# Antibody substitutions against a HIRAN domain-containing protein

The target is a HIRAN domain-containing protein from Micrococcales.

Target sequence: MTTRTRVKGSAYAVSDAERARYGGREHLLIAEPDNEADPSAVAAYGKGHRVGYLSTARAASLAPLLAQLPGDAFRVTGSSTTSSTIVLWVDVPKVEPLRRFVRSSA

Starting antibody Fv, numbered sequentially along each chain: VH: EVQLVESGGGLVQPGGSLRLSCAASGFTFSSYNMNWVRQAPGKGLEWVANIWYDGSSQYYVDSVRGRFTISRDNAKNSLYLQMNSLRAEDTAVYYCARKARYEDPGKEGTLDYWGQGTLVTVSS VL: DIQMTQSPSTLSASVGDRVTITCRASQSLVYLLAWYQQKPRKAPKLLIYKASILESGVPSRFSGSGSGTEFTLTISSLQPDDFATYYCQQKISVRYTFGGGTKVEIK

Computed backbone of the complex, before any changes:
């Protein structure tokens, strides 16, 4: 079970060209516990490049659960929508199914 | 140009104390998380401690927790390591290292600049 | 903490040789791994970040590859300036860890 979540900009602008080049149908979600601005931050990466972040609220609920998973970073499907700019979306696991998955993998 | 200069190393007996300093220049020191990394003679690198840019959080390797205290004075562009209850295994060159910021894209999270180190010898 | 295992610990090679250094992590780093070069009595220098991206000024004979738990540093044609010790380092955790190092010596 997933929910569609907007990939928000970081403190630095991510251009439409960068979103188009690196964003896509697959993203990696990576917790950044050493991030000086926000230790709960969860970054979204496309094709090896950081393309933005989850919202503070979404990141706070997911980061502790992602930290408990062994193995690779969280691979998620994504999409883009275009109006006046390119907006990237990622399909993140809902918190309760993810919590059950983490618990069963312990 | 970014410069980090460590000082305060020397010879000390087991159980003793020593305070290391790192003078920073060429960048806005108060915007960067800072680290101490040590290297025992003939051995590899070991991360020791870090401190947040505003001094709000500190983390330590388990072997030094409770004995070492990392601190900073942003007005003096200086990083410190207070080392108490020193043991022979603390003998090492101690490096000051800057963490690249997540707000600066590219090298974020790496230790992008290092000092030349200061030697601490703990010996009877 | 994330354990980092480098191999080999020491490597003897001649100028012009292709050398390969391996780093293994106890859990996935994705591609959040850095390589550092350290010459005798000098501080380490950042060489490669994000597993494969060369730091500015690093010669193109250096390359990095890998993701997940296994990473490789390659020097395609060893030069005299490359005799040094190389360390991998994970950056996915607030508590950083380094590999044990690989010393590249002249044969």

All structures and outcomes here come from computational prediction, not laboratory measurement.

## 1. VH E108Q and VL S28L

VH E108, in CDR-H3, forms a salt bridge with target R50, while VL S28, in CDR-L1, has no consistent contact. Under these substitutions, predicted binding is worse than for the starting design, which remains the reference.

The variant has no reliable pose. Neutral glutamine cannot form the salt bridge, a plausible cost, though the leucine may also contribute.

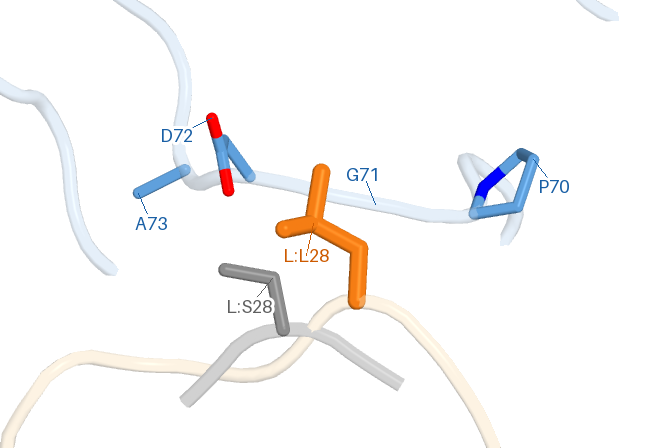
VL S28L is overlaid near target P70, G71, D72 and A73, with the old side chain gray, the new one orange and the target blue. The close-ups each come from a single predicted structure, whose polar contacts are dashed; the text goes by what most predictions agree on, which may be fewer bonds.

## 2. VH Y102N, VH E108P and VL K50R

VH Y102 lies against target E32, D34 and N35, hydrogen bonding to D34 and, through its backbone, to E36. VH E108 pairs with target R50, and VL K50 has no regular partner. If the binder takes on these substitutions, its engagement will likely be severely impaired, so the reference stands.

No dependable pose emerges. Asparagine offers much less surface than tyrosine, and proline removes a charge while constraining CDR-H3; either could be responsible.

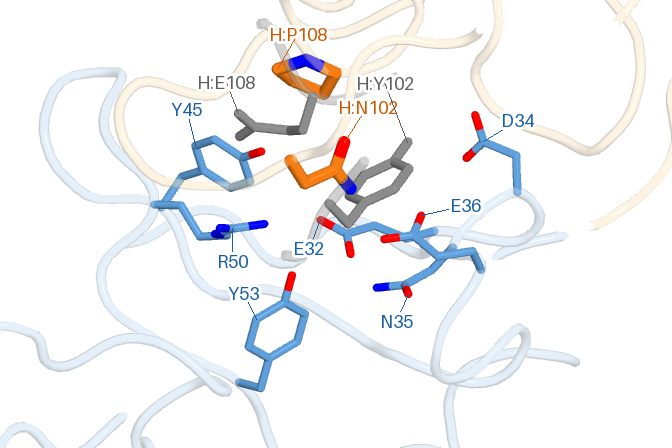
VH Y102N and E108P are overlaid near target E32, D34, N35, E36, Y45, R50 and Y53.

## 3. VH W52R, VH K99N and VL Y31F

VH W52, in CDR-H2, rests on target D34, E36 and P39. VH K99 forms a salt bridge with E36, and VL Y31 touches target Y45. The predicted outcome for binding is an improvement, and this variant becomes the reference.

VH R52 hydrogen bonds to the backbone of target P33 and N35 and still touches P39, whereas VH N99 has no steady contact. VL F31 meets target K47, G48 and H49, with a backbone hydrogen bond to G48, and VL I92 gains target D72. Arginine's positive charge and hydrogen-bond donors probably suit the acidic loop, although no substitution is tested alone.

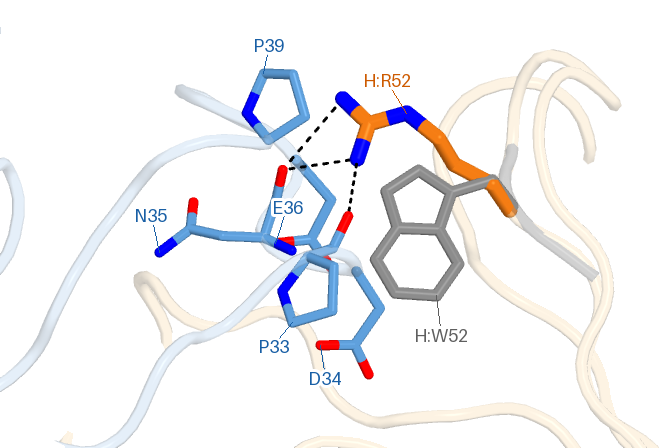
VH W52R is overlaid near target P33, D34, N35, E36 and P39.

## 4. VL V30E and VL Y96F

VL V30 sits against target Y45, and VL Y96, in CDR-L3, grazes target D34. With both substitutions introduced, predicted affinity falls sharply, and variant 3 stays the reference.

The pose is too uncertain to interpret. One substitution charges a nonpolar contact and the other removes a hydroxyl, but no contacts are available to explain the loss.

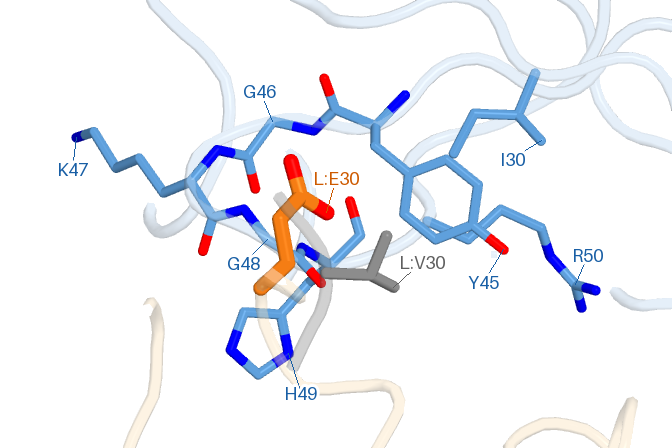
VL V30E is overlaid near target I30, Y45, G46, K47, G48, H49 and R50.

## 5. VH Y59W and VL Y96F

VH Y59, in CDR-H2, leans on target P33, while VL Y96 only brushes D34. What follows for binding is a predicted enhancement, and both substitutions enter the reference.

VH W59 covers target P33 and D34, VH N50 gains a hydrogen bond to D34, and VL F96 has no steady contact. The larger ring may cover this loop more fully. Since Y96F also appears in variant 4, its effect cannot be read from either pair alone.

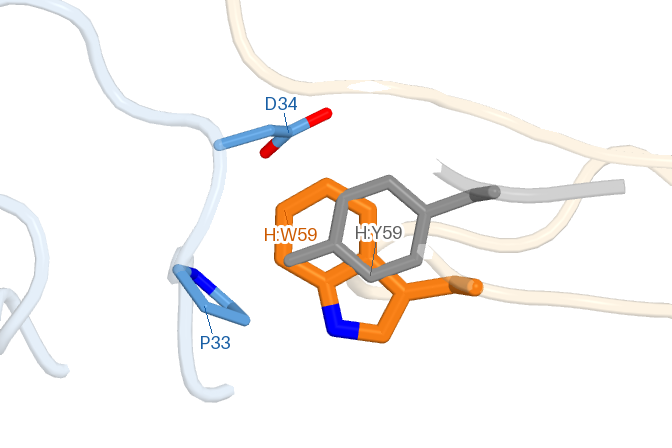
VH Y59W is shown with target P33 and D34.

## 6. VH R101E and VL Q27K

VH R101, in CDR-H3, lies against target E36, and VL Q27 has no stable contact. Under this pair, predicted binding is far worse, leaving variant 5 as the reference.

No convincing pose is found. Glutamate beside target E36 could be repelled, though the added lysine cannot be excluded as a cause.

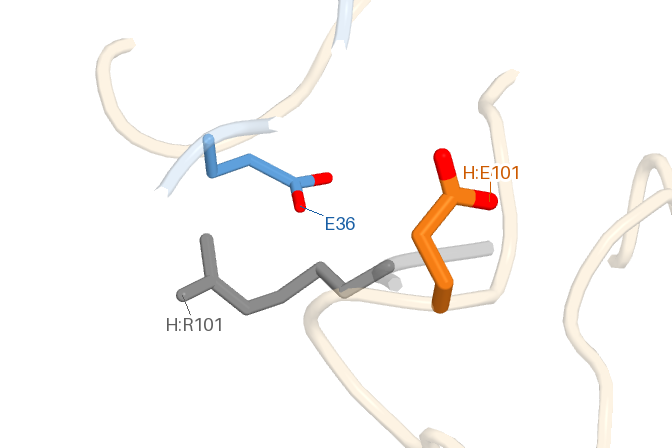
VH R101E is overlaid near target E36.

## 7. VH R101K and VL S93Y

VH R101 contacts target E36. VL S93, in CDR-L3, hydrogen bonds to the backbone of target A31 and touches D72. If the binder takes on this pair, its engagement will likely be greatly impaired, and the reference is kept.

The pose is again unreliable, even with positive charge retained at VH 101. Arginine's shape may matter, or tyrosine may be too bulky where serine approaches the target backbone.

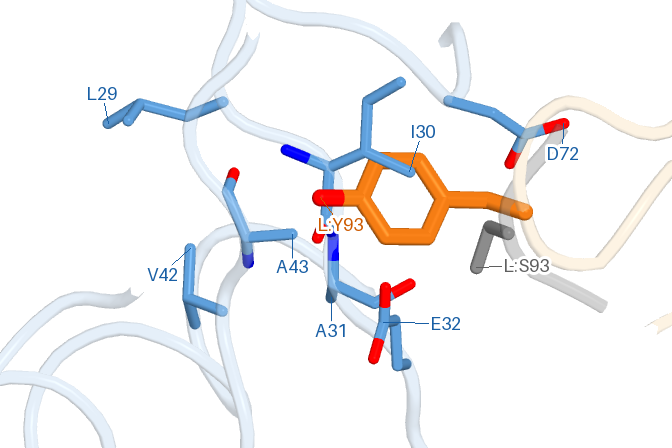
VL S93Y is overlaid near target L29, I30, A31, E32, V42, A43 and D72.

## 8. VL V30E and VL L33Y

Both positions are in CDR-L1, where V30 contacts target Y45 and L33 has no steady partner. The predicted outcome is an improvement in binding, and the pair is carried forward.

VL E30 forms a backbone hydrogen bond with target G48, and both touches and hydrogen bonds to H49. VL Y33 has no steady contact, but VL L29 now reaches target I30 and Y45. VH E108 also comes near the like-charged target E32. CDR-L1 seems to settle differently, perhaps helped indirectly by Y33. The contrast with variant 4 suggests that V30E depends on its surroundings.

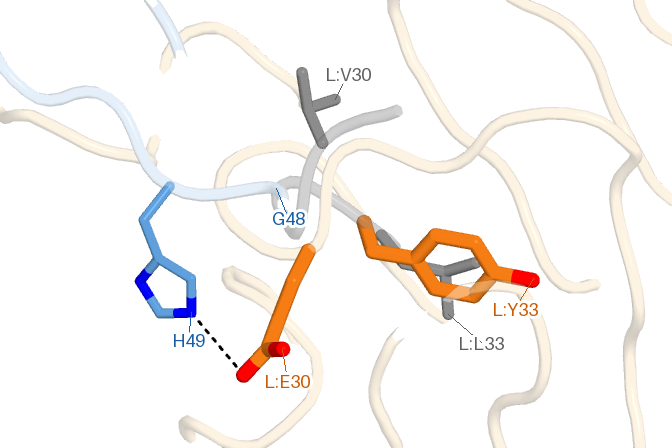
VL V30E and L33Y are overlaid near target G48 and H49.

## 9. VL S28D, VL L29V and VL L32I

VL S28 skims target G48, VL L29 nestles against I30 and Y45, and VL L32 also contacts Y45. With these substitutions introduced, predicted affinity drops steeply, so variant 8 remains the reference.

VL D28 only grazes target K47 and G48, V29 only grazes target L28 and G48, and I32 has no steady contact. The bond from VH N50 to target D34 also disappears. Valine and isoleucine branch closer to the backbone than leucine and probably fit this hydrophobic patch poorly.

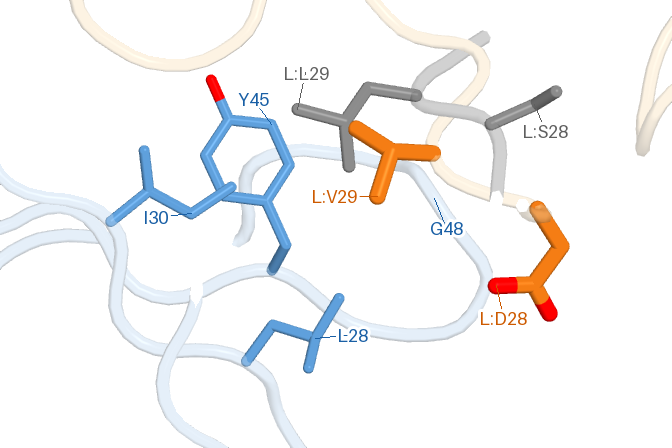
VL L29V and S28D are shown with target L28, I30, Y45 and G48.

## 10. VL F31W and VL S93L

VL F31 lies against target Y45, H49 and R50, with a backbone bond to G48. VL S93 bonds to the target A31 backbone and touches D72. What follows is a predicted impairment of binding, and neither substitution is kept.

VL W31 retains the same partners. VL L93 touches target A31 and D72 but loses the hydrogen bond. That loss is the clearest candidate and fits a preference for serine over the bulkier residues here and in variant 7.

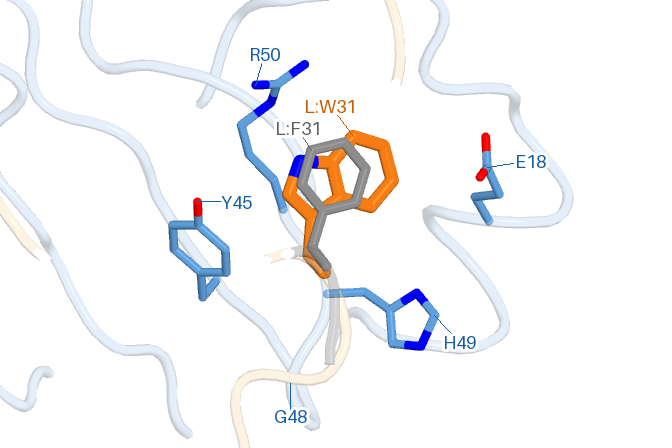
VL F31W is shown with target E18, Y45, G48, H49 and R50.

## 11. VH R101S, VH Y102Q and VH P105I

In CDR-H3, R101 touches target E36, Y102 spans E32, D34, N35 and E36, and P105 brushes target R50. Under these substitutions, predicted binding is much worse, and the reference holds.

VH S101 and Q102 both hydrogen bond to target E36, as does VH Y53, while VH I105 has no steady contact. However, Q102 gives up target E32 and D34. The new polar contacts apparently cannot offset losing the aromatic ring, the arginine or the proline's rigidity.

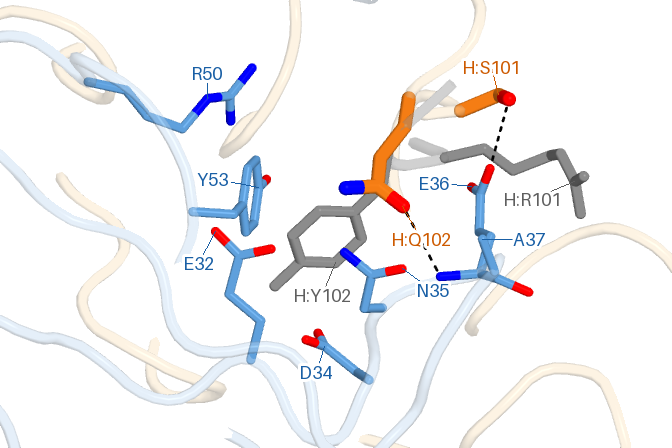
VH Y102Q and R101S are shown with target E32, D34, N35, E36, A37, R50 and Y53.

## 12. VH N33G and VH R101Y

VH N33, in CDR-H1, touches target D34 and hydrogen bonds to its backbone, while VH R101 contacts E36. If the binder takes on this pair, its engagement will likely be impaired, so the reference is unchanged.

VH Y101 still contacts target E36, but G33 only skims it and loses D34. Removing either the asparagine's hydrogen bond or a positive charge near this acidic loop could explain the decline.

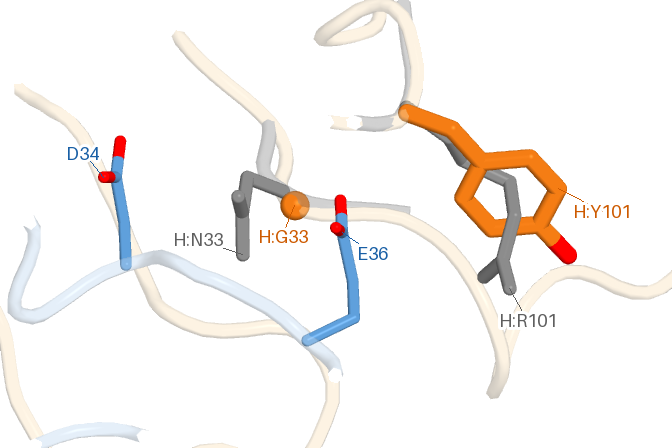
VH R101Y and N33G are shown with target D34 and E36.

## 13. VH R52E and VH E103R

VH R52 bonds to the backbone of target P33 and N35 and touches P39. VH E103 has only marginal contact with E36. The predicted outcome is a large decline in binding, and both reversals of charge are discarded.

No trustworthy pose results. Glutamate cannot donate arginine's hydrogen bonds and would face an acidic loop, making R52E the likelier cause.

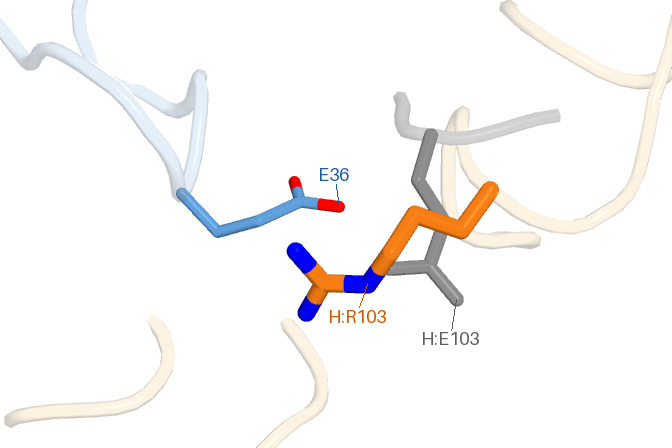
VH E103R is overlaid near target E36.

## 14. VH W59Y, VH Y102Q and VH E108D

VH W59 covers target P33 and D34, and VH Y102 spans the same loop, hydrogen bonding to D34. VH E108 pairs with target R50 but lies near E32. With these substitutions introduced, predicted affinity falls, and variant 8 is retained.

VH D108 keeps the salt bridge and avoids target E32, while Q102 hydrogen bonds to target Y12, E32 and E36. Yet VH Y59, Q102 and N50 all lose contact with target D34. Holding D34 seems to matter more than adding polar contacts nearby.

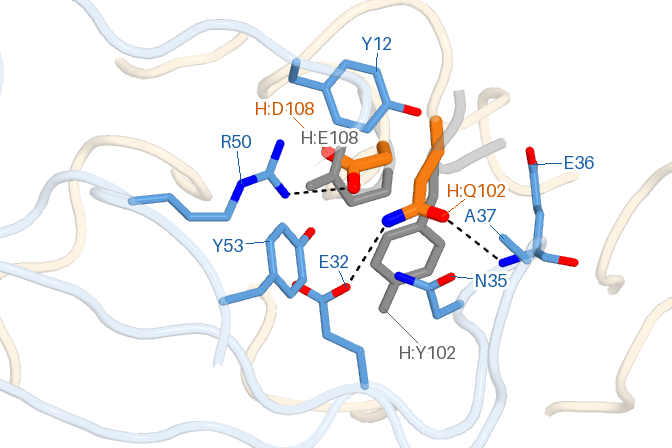
VH Y102Q and E108D are shown with target Y12, E32, N35, E36, A37, R50 and Y53.

## 15. VL S28T and VL V94T

VL S28 grazes target G48, and VL V94 rests on P33 and D34. What follows for predicted binding is essentially no net effect, and the reference stays.

Both threonines keep the earlier contacts. Threonine resembles valine in shape and serine in chemistry, which probably explains the tolerance.

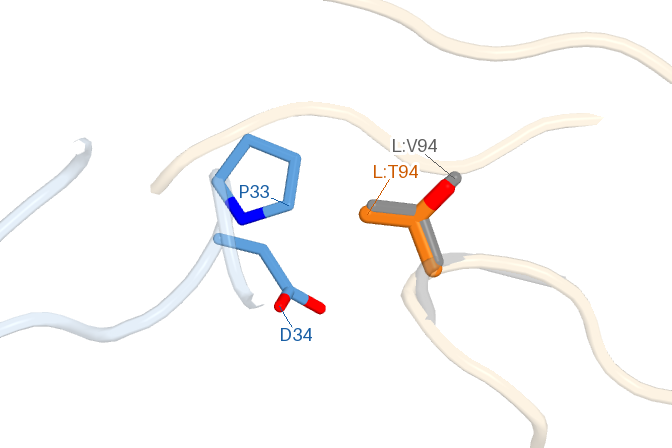
VL V94T is shown with target P33 and D34.

## 16. VH R52Y, VL E30D and VL R95L

VH R52 bonds to the backbone of target P33 and N35, VL E30 to G48 and H49, and VL R95 forms a salt bridge with D72. Under these substitutions, predicted binding is far worse, and none is kept.

VH Y52 lies along target D34, N35 and E36 and keeps the N35 bond, but loses P33 and P39. VL D30 preserves its hydrogen bonds, whereas L95 only brushes target D72. Removing the arginines from an acidic surface is the likeliest explanation.

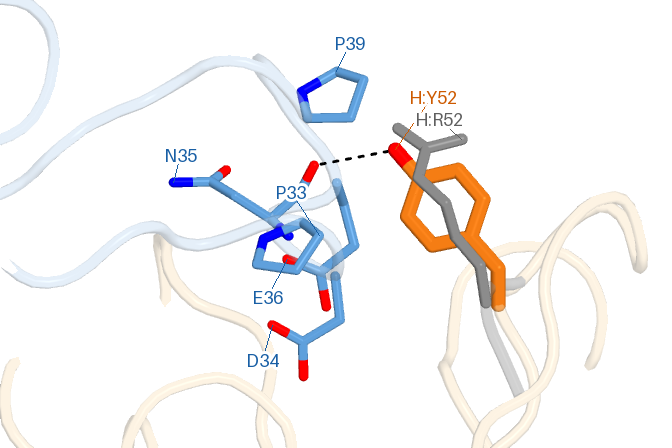
VH R52Y is shown with target P33, D34, N35, E36 and P39.

## The resulting design

Variant 8 is the best overall, with a confidently modelled interface and far better predicted binding than the start. It carries VH W52R, Y59W and K99N, with VL V30E, Y31F, L33Y and Y96F.

Its sequence: VH: EVQLVESGGGLVQPGGSLRLSCAASGFTFSSYNMNWVRQAPGKGLEWVANIRYDGSSQWYVDSVRGRFTISRDNAKNSLYLQMNSLRAEDTAVYYCARNARYEDPGKEGTLDYWGQGTLVTVSS VL: DIQMTQSPSTLSASVGDRVTITCRASQSLEFLYAWYQQKPRKAPKLLIYKASILESGVPSRFSGSGSGTEFTLTISSLQPDDFATYYCQQKISVRFTFGGGTKVEIK

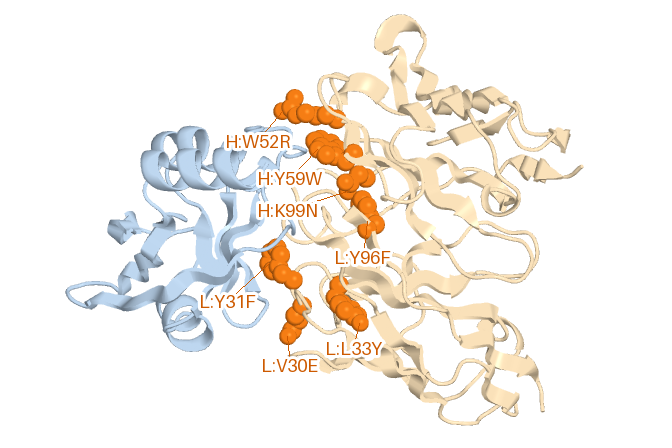
The whole complex shows the target in pale blue, the binder in pale orange and side chains that differ from the start as orange spheres.

## What the predictions favor

Because substitutions come in groups, preferences at individual positions are inferences. Around the target's acidic E32–E36 loop, the predictions favor arginine at VH 52 and 101, large aromatic rings at VH 59 and 102, and asparagine donors at VH 33 and 50. Target D34 is central and also forms a salt bridge with VL K91.

Around target I30, Y45 and G48–R50, they favor leucine at VL 29 and 32, an aromatic ring at VL 31 and, alongside VL Y33, glutamate at VL 30. Elsewhere they favor a small hydroxyl at VL 93 for the target A31 backbone, arginine at VL 95 for target D72, and an acid at VH 108 for target R50. VL 28 and 94 tolerate threonine.

They disfavor acids at VH 52 or 101, bulk at VL 93, exchanging the CDR-L1 leucines for valine or isoleucine, and giving up contact with target D34.